The target is quinol monooxygenase YgiN, from Pseudomonadota.

Target sequence: MTTLHIVAVLYAKAGHEARLRTRLAELVEPSRQEHGNLRYELLLDDADPRRFVFVEMWENAQSHARHHNEGPHILAFQARDWDAVEKVDVYRLTQIA

Starting nanobody, numbered sequentially along the chain: EVQLVESGGGLVQPGGSLRLSCAASGFIFRFFAMYWVRQAPGKGLEWVSEINHYGDTKKYPQSVRGRFTISRDNAKNTLYLQMNSLRPEDTAVYYCAKGWAGISGGEDLELLGVRGQGTLVTVSS

A model of the two together, with the target as the first chain:
Amino acid sequence: MTTLHIVAVLYAKAGHEARLRTRLAELVEPSRQEHGNLRYELLLDDADPRRFVFVEMWENAQSHARHHNEGPHILAFQARDWDAVEKVDVYRLTQIA
Amino acid sequence: EVQLVESGGGLVQPGGSLRLSCAASGFIFRFFAMYWVRQAPGKGLEWVSEINHYGDTKKYPQSVRGRFTISRDNAKNTLYLQMNSLRPEDTAVYYCAKGWAGISGGEDLELLGVRGQGTLVTVSS
């Protein structure tokens, strides 16, 4: 099994930066407690206050899929807070160095 | 409620063409990678195509590469599959499937959460 590395970049709609920051931060600790999570960190771009970055590691692709498909905190965010998000880019990555 | 409704299937002769459509609702379509998968009679699901949320990165297995083209219209919440040079082995029920937000990489079919009811494509002489 190959460790999965994720970088997820979310962009706040203009005027929603503070709300999105708060709601994304609330995802961190529940995600760290999920089976198979190895790393889950939220970062803010110093140059662009609308750009938020998750850096994640998971034991395998299945544990990451359970996070997105079944995680109660993720499902709640999707039901309530997607309207603060302008766009999202998620990168599934392999460590090469 | 997430809903995916496939259409455009039918009976076609070998070498023919069909265009499948998938109408999506209940989620923000432009955030999600989308997939076509198929199930031939008596067989498991097979990945057929993947398109990223922007529509600018498309992937295909060798069995359909060069014959099938996936596309999407994010303004109309619709996914498409253009199937050319159809062969009898393409006979299957075709399903569209919703991926994760922004993630591309749908080779692992067990990770796809939601798919529609399917549309039957029969390729026969």

All structures and outcomes here are computed, so statements about binding describe how good an interface is predicted to be, with no experiment behind them.

In round one, the binder takes R to Q at position 30, in CDR1, and I to V at position 103, in CDR3. The pair is predicted to impair binding. In the starting design, R30 hydrogen-bonds to the backbone of the target's E86, and I103 rests against the target's V90. Both side chains get shorter, and the variant cannot be placed reliably, so we have no new contacts to read. The starting design remains the running best.

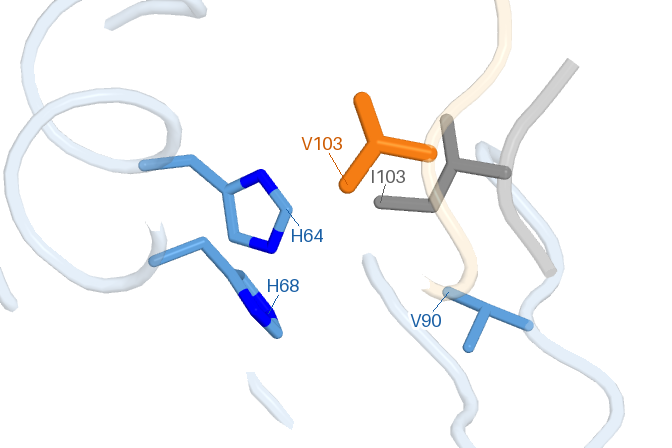
I to V at position 103, laid onto the earlier pose, with the old side chain gray, the new one orange, and target H64, H68 and V90 blue. In every panel, a dashed line is a polar contact in that particular model; the description keeps to bonds found in a majority of the models.

Round two tries F to M at position 31, in CDR1, with G to A at position 105, in CDR3. Binding is predicted to suffer. The ring of F31 lies across the target's W82 and the stretch from V85 to V88, while the backbone of G105 hydrogen-bonds to target R92. No dependable pose emerges for the variant. Flexible methionine may be a poor stand-in for a flat ring, but either substitution could be responsible.

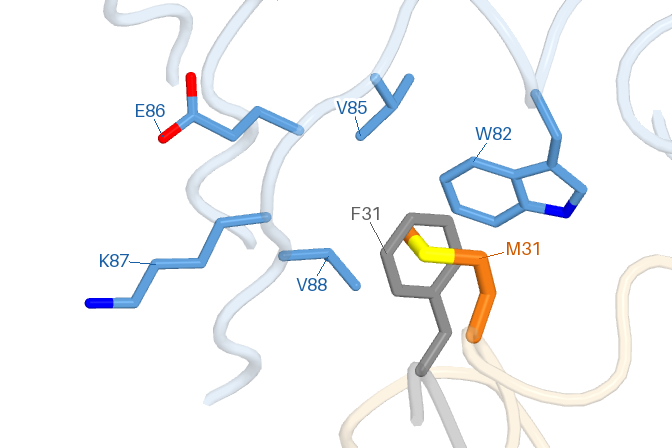
F to M at position 31, beside target W82, V85, E86, K87 and V88.

Round three brings I to W at position 28, in CDR1, and G to Y at position 105. Together they are predicted to improve binding, and both enter the running best. Where I28 touched only the target's W82, the broader tryptophan also reaches its neighbour D83. Y105 trades glycine's backbone bond to target R92 for a hydrogen bond to target H64 and packing on H64 and A65. The added aromatic surface seems to outweigh the losses, which include the bond from binder H53 to target D89.

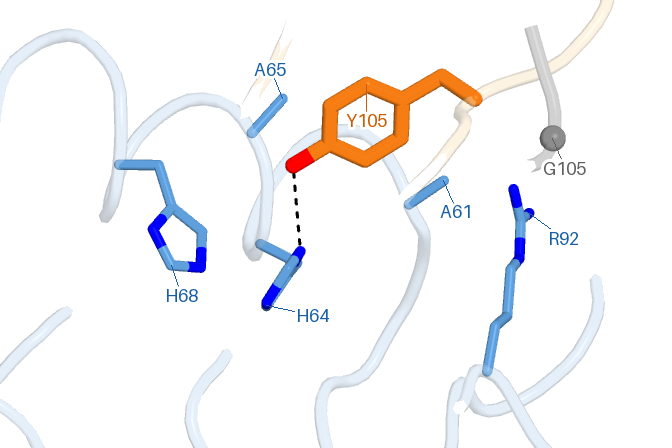
G to Y at position 105, with target A61, H64, A65, H68 and R92.

In round four, CDR3 receives L to I at position 111 and G to A at position 113. The prediction is impaired binding. Like leucine, I111 sits on the target's helical A61, Q62 and A65 and bonds through its backbone to target N69, which position 113 still only grazes. The contacts do not explain this result.

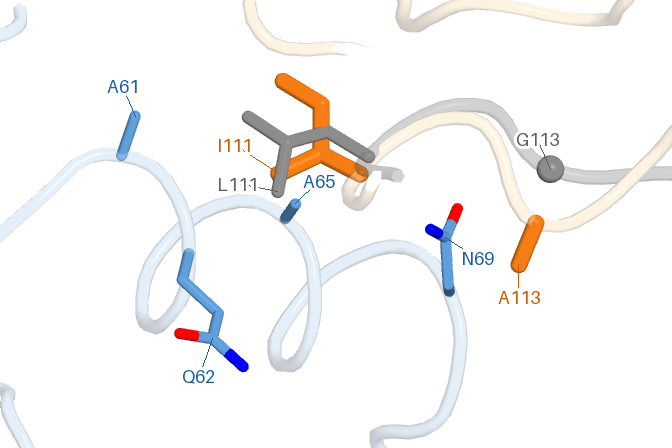
L to I at position 111 and G to A at position 113, with target A61, Q62, A65 and N69.

Round five combines G to V at position 102 with I to L at position 103, and is predicted to impair binding. V102 now presses on target V90, which glycine only brushed. L103 leaves V90 for the target's I6 and H64 while staying on R92, and binder A101 comes off target W82. Perhaps the altered bulk unsettles this part of CDR3.

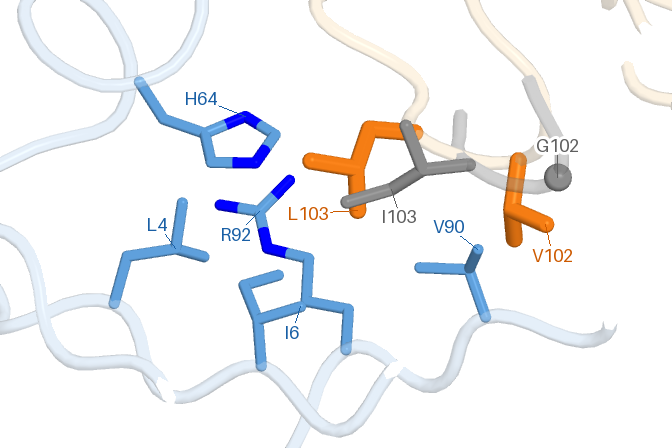
G to V at position 102 and I to L at position 103, among target L4, I6, H64, V90 and R92.

Round six makes W to G at position 100 and G to S at position 113, both in CDR3. This is predicted to improve binding greatly, and it becomes the running best. W100 had leaned on target H68, whereas glycine hardly touches H68 or N69, and S113 now settles against N69. Hydrogen bonds appear elsewhere, from binder H53, Y105 and the A101 backbone to target D89, N69 and H68, respectively. Removing a bulky ring may let the loop seat better, though we cannot separate that from the serine's contribution.

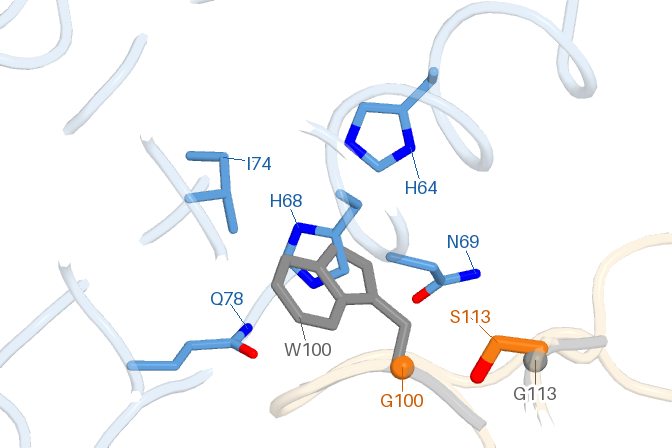
W to G at position 100 and G to S at position 113, near target H64, H68, N69, I74 and Q78.

Round seven is a single substitution in CDR2, Y to G at position 54, and it is predicted to impair binding severely. The tyrosine both hydrogen-bonds to and lies against D89, on a target strand. Glycine holds no lasting contact, and the whole pose shifts, with binder F31 leaving target W82 and meeting target H68. That suggests Y54 helps hold the nanobody in register.

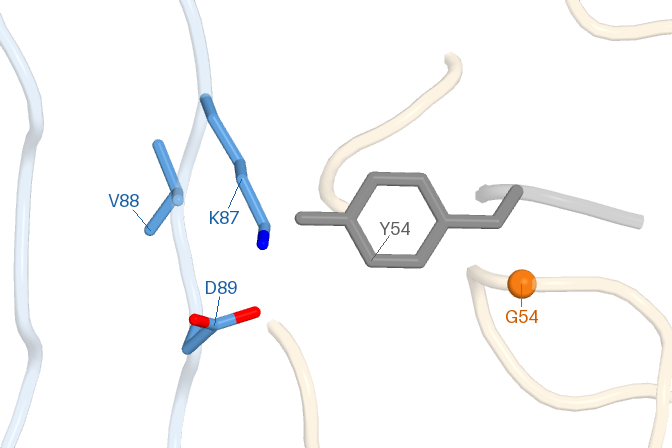
Y to G at position 54, opposite target K87, V88 and D89.

For round eight, we have Y to F at position 105 and D to N at position 108, in CDR3. Predicted binding falls sharply. Y105 had bonded to target N69 and packed against target R92, but without its hydroxyl the ring only skims that region. Neutral N108 loses the salt bridge that aspartate made with the same arginine. Both polar contacts may matter, although their shares are unknown.

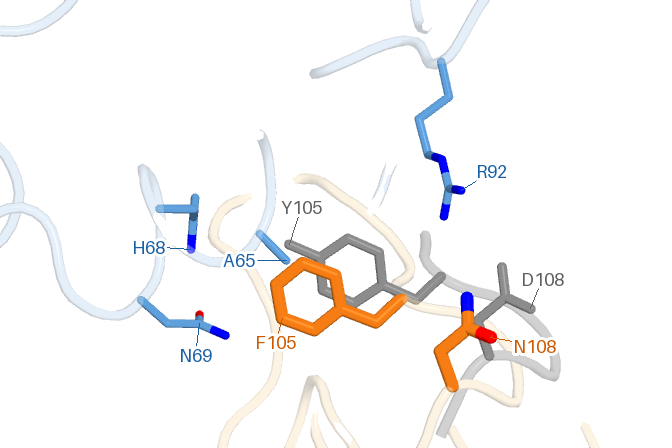
Y to F at position 105 and D to N at position 108, with target A65, H68, N69 and R92.

Round nine pairs G to A at position 100 with Y to V at position 105. These are predicted to impair binding heavily, and no trustworthy pose results. Valine has neither the reach nor the hydroxyl that tyrosine brings to the target's R92 and N69. Alanine might also restrict the loop where G100 passes target H68.

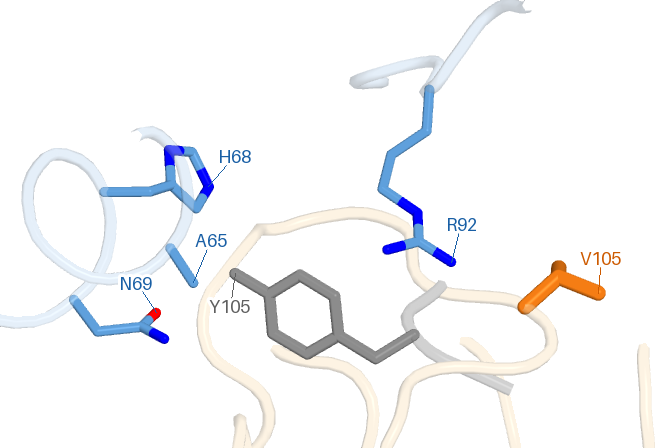
Y to V at position 105, laid onto the earlier pose beside target A65, H68, N69 and R92.

In round ten, the substitution is Y to R at position 54. A large loss of binding is predicted. Arginine does form a salt bridge with target D89, but tyrosine's packing there is gone, as are the bonds from binder A101 and Y105 to target H68 and N69. A complementary charge apparently cannot replace the fit of the ring and its hydroxyl.

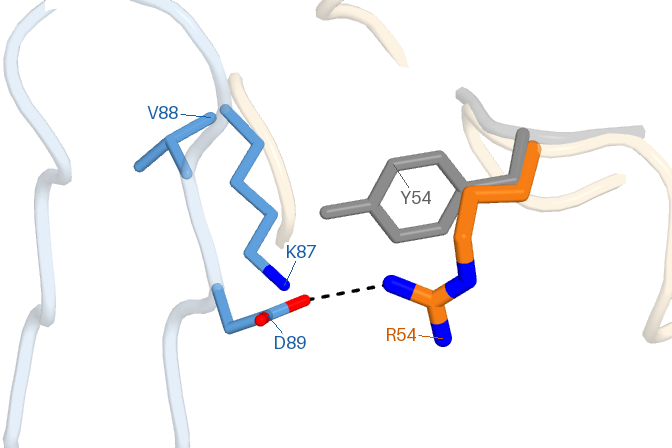
Y to R at position 54, facing target K87, V88 and D89.

Round eleven, F to R at position 31, is predicted to impair binding badly. In the running best, F31 nestles among the target's W82, V85, K87 and V88, and with arginine the binder has no credible placement. A largely nonpolar patch with a lysine alongside is probably a poor home for a positive charge.

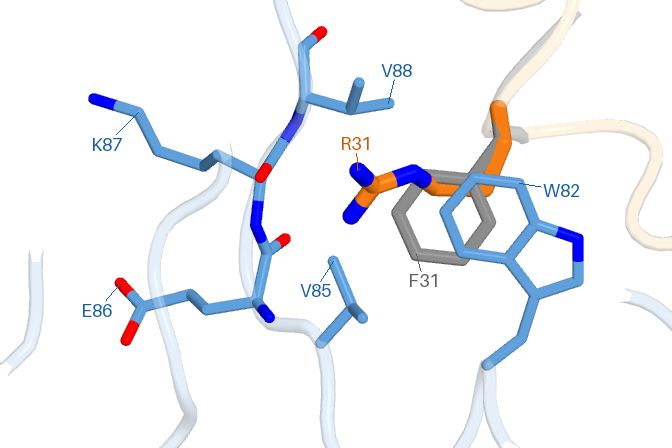
F to R at position 31, laid onto the earlier pose against target W82, V85, E86, K87 and V88.

Round twelve joins D to T at position 56, in CDR2, to A to V at position 101, in CDR3. The variant is predicted to bind far less well. Position 56 has no stable target contact either way. Alanine at 101 touched target W82 and bonded through its backbone to target H68, while valine packs on both and on V88 but lacks that bond. Despite gains elsewhere, binder H53, G102 and Y105 lose their bonds to target D89, V90 and N69. Extra packing seems to come at the expense of that network.

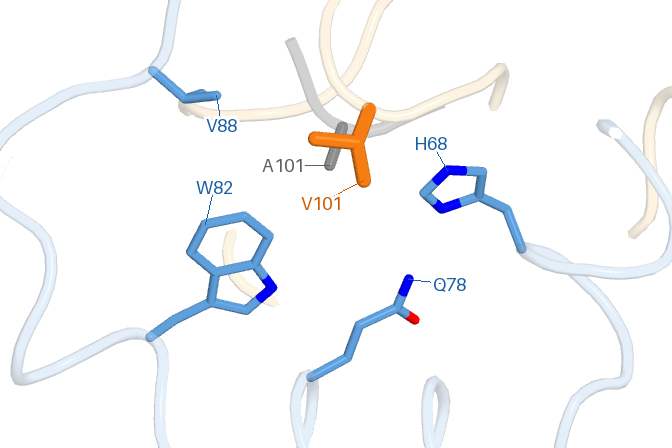
A to V at position 101, surrounded by target H68, Q78, W82 and V88.

In round thirteen, A to L at position 101 comes with L to D at position 111, and the two are predicted to impair binding greatly. L101 spreads over the target's H68, W82, V88 and V90. D111 gives up leucine's packing on the target helix and shifts its backbone bond from N69 to Q62. New hydrogen bonds form, but binder H53 and G102 again lose theirs to target D89 and V90. Crowding at 101 and lost nonpolar contact at 111 are both plausible causes.

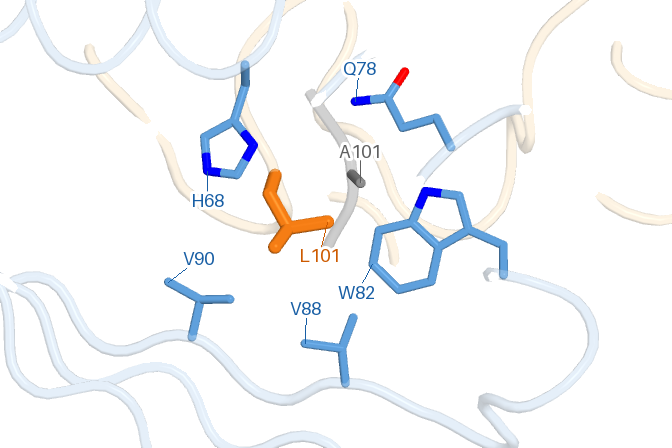
A to L at position 101, with target H68, Q78, W82, V88 and V90.

Round fourteen tests W to A at position 28 and, in CDR2, K to T at position 58. Modelled binding is much weaker. Alanine still meets target W82 but no longer reaches D83, and neither residue at 58 engages the target consistently. Farther off, binder A101, Y105 and D108 lose their polar links. The missing indole is the likelier cause, though it is not tested alone.

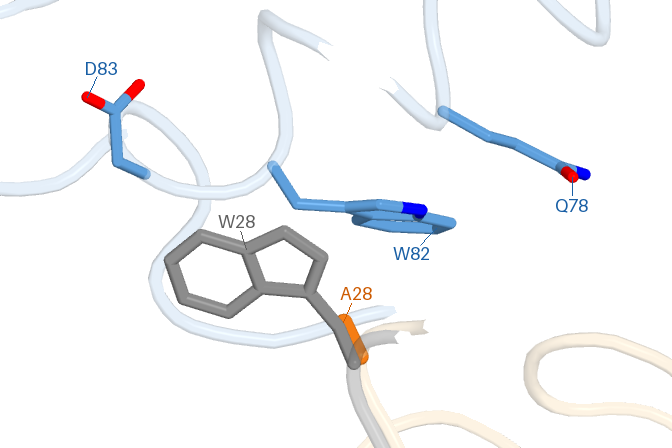
W to A at position 28, next to target Q78, W82 and D83.

Round fifteen introduces G to Y at position 102 and L to Y at position 111, which are predicted to impair binding severely. G102 had made a backbone-to-backbone hydrogen bond with target V90, and L111 had covered the target's A61, Q62 and A65. The new pose is too uncertain to interpret, but large rings may not fit such close approaches.

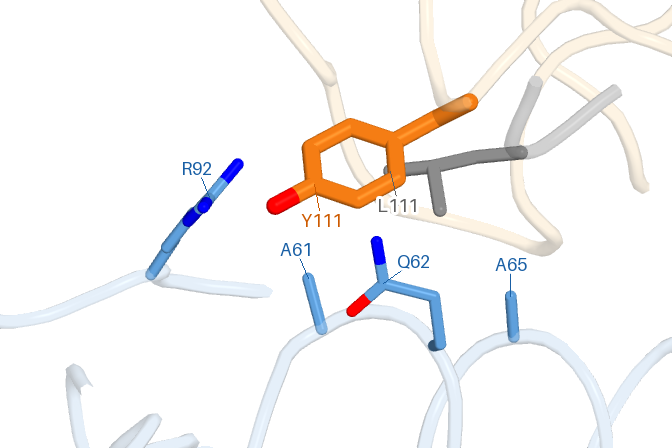
L to Y at position 111, alongside target A61, Q62, A65 and R92.

With round sixteen, Y to L at position 54, predicted binding drops steeply. Leucine offers bulk but cannot reproduce tyrosine's hydrogen bond to target D89, and no reliable pose is found. Taken with glycine and arginine, this suggests the site favors a ring and a hydrogen-bonding group together.

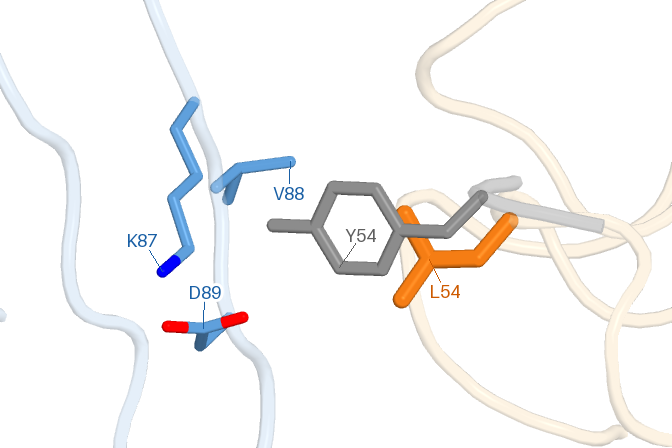
Y to L at position 54, near target K87, V88 and D89.

Round seventeen makes Y to I at position 105, alone. It is predicted to impair binding strongly. Isoleucine loses the bond to target N69 and scarcely reaches target R92. Binder A101 also loses its bond to target H68, and binder L111 slips off target Q62, so the tyrosine probably supports the surrounding loop as well.

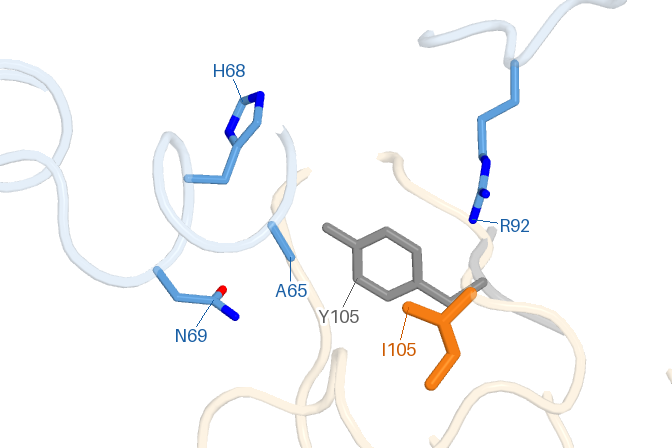
Y to I at position 105, with target A65, H68, N69 and R92.

Round eighteen makes F to N at position 32, in CDR1. It is predicted to improve binding and joins the running best. The phenylalanine only brushed the target's Q78 and W82, and asparagine has no persistent contact with the target. Shedding an underused hydrophobic ring might help, but the contacts leave the gain unexplained.

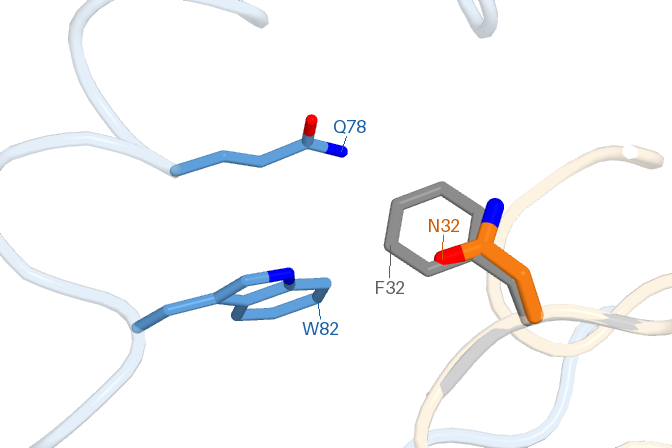
F to N at position 32, near target Q78 and W82.

Round nineteen combines Y to R at position 54 with L to D at position 111. The pair is predicted to impair binding greatly, and the variant cannot be positioned with confidence. Charged side chains replace both the tyrosine on target D89 and the leucine on target A61, Q62 and A65, probably costing packing at both sites.

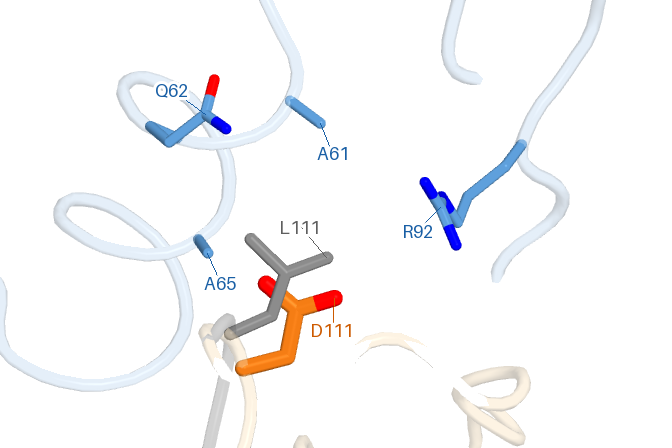
L to D at position 111, laid onto the earlier pose by target A61, Q62, A65 and R92.

The best design overall is therefore the one from round eighteen. It carries W28, N32, G100, Y105 and S113, has a confidently modelled interface, and is predicted to bind far better than the start.

Its sequence: EVQLVESGGGLVQPGGSLRLSCAASGFWFRFNAMYWVRQAPGKGLEWVSEINHYGDTKKYPQSVRGRFTISRDNAKNTLYLQMNSLRPEDTAVYYCAKGGAGISYGEDLELLSVRGQGTLVTVSS

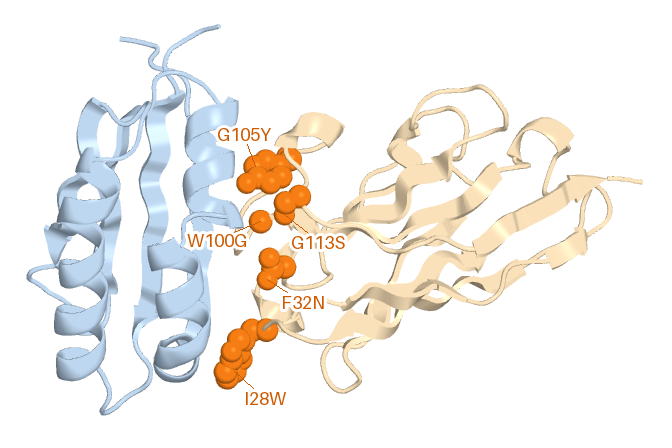
The whole final complex, with the target pale blue, the binder pale orange, and side chains that differ from the start as orange spheres.

So what does this target want from a binder? In CDR1, the predictions favor aromatic side chains around the target's W82, with phenylalanine at 31 and, on the evidence of paired substitutions, tryptophan at 28. Next door, R30 bonds to the target's backbone, and position 32 does better with asparagine than with phenylalanine. In CDR2, H53 and Y54 hold the target's D89, and tyrosine outperforms every replacement tried.

In CDR3, the predictions favor small residues at 100 to 102, where the backbone bonds to the target's H68 and V90. They also favor isoleucine at 103 against target V90 and R92, tyrosine at 105 spanning target N69 and R92, and leucine at 111 on the target helix. Serine at 113 arrives with glycine at 100, so its own value is uncertain.

The things to avoid are charge at 31, 54 or 111, added bulk at 100 to 102, and the loss of either tyrosine at 54 or 105. In these models, a new salt bridge or extra packing tends not to pay when the surrounding hydrogen bonds come apart.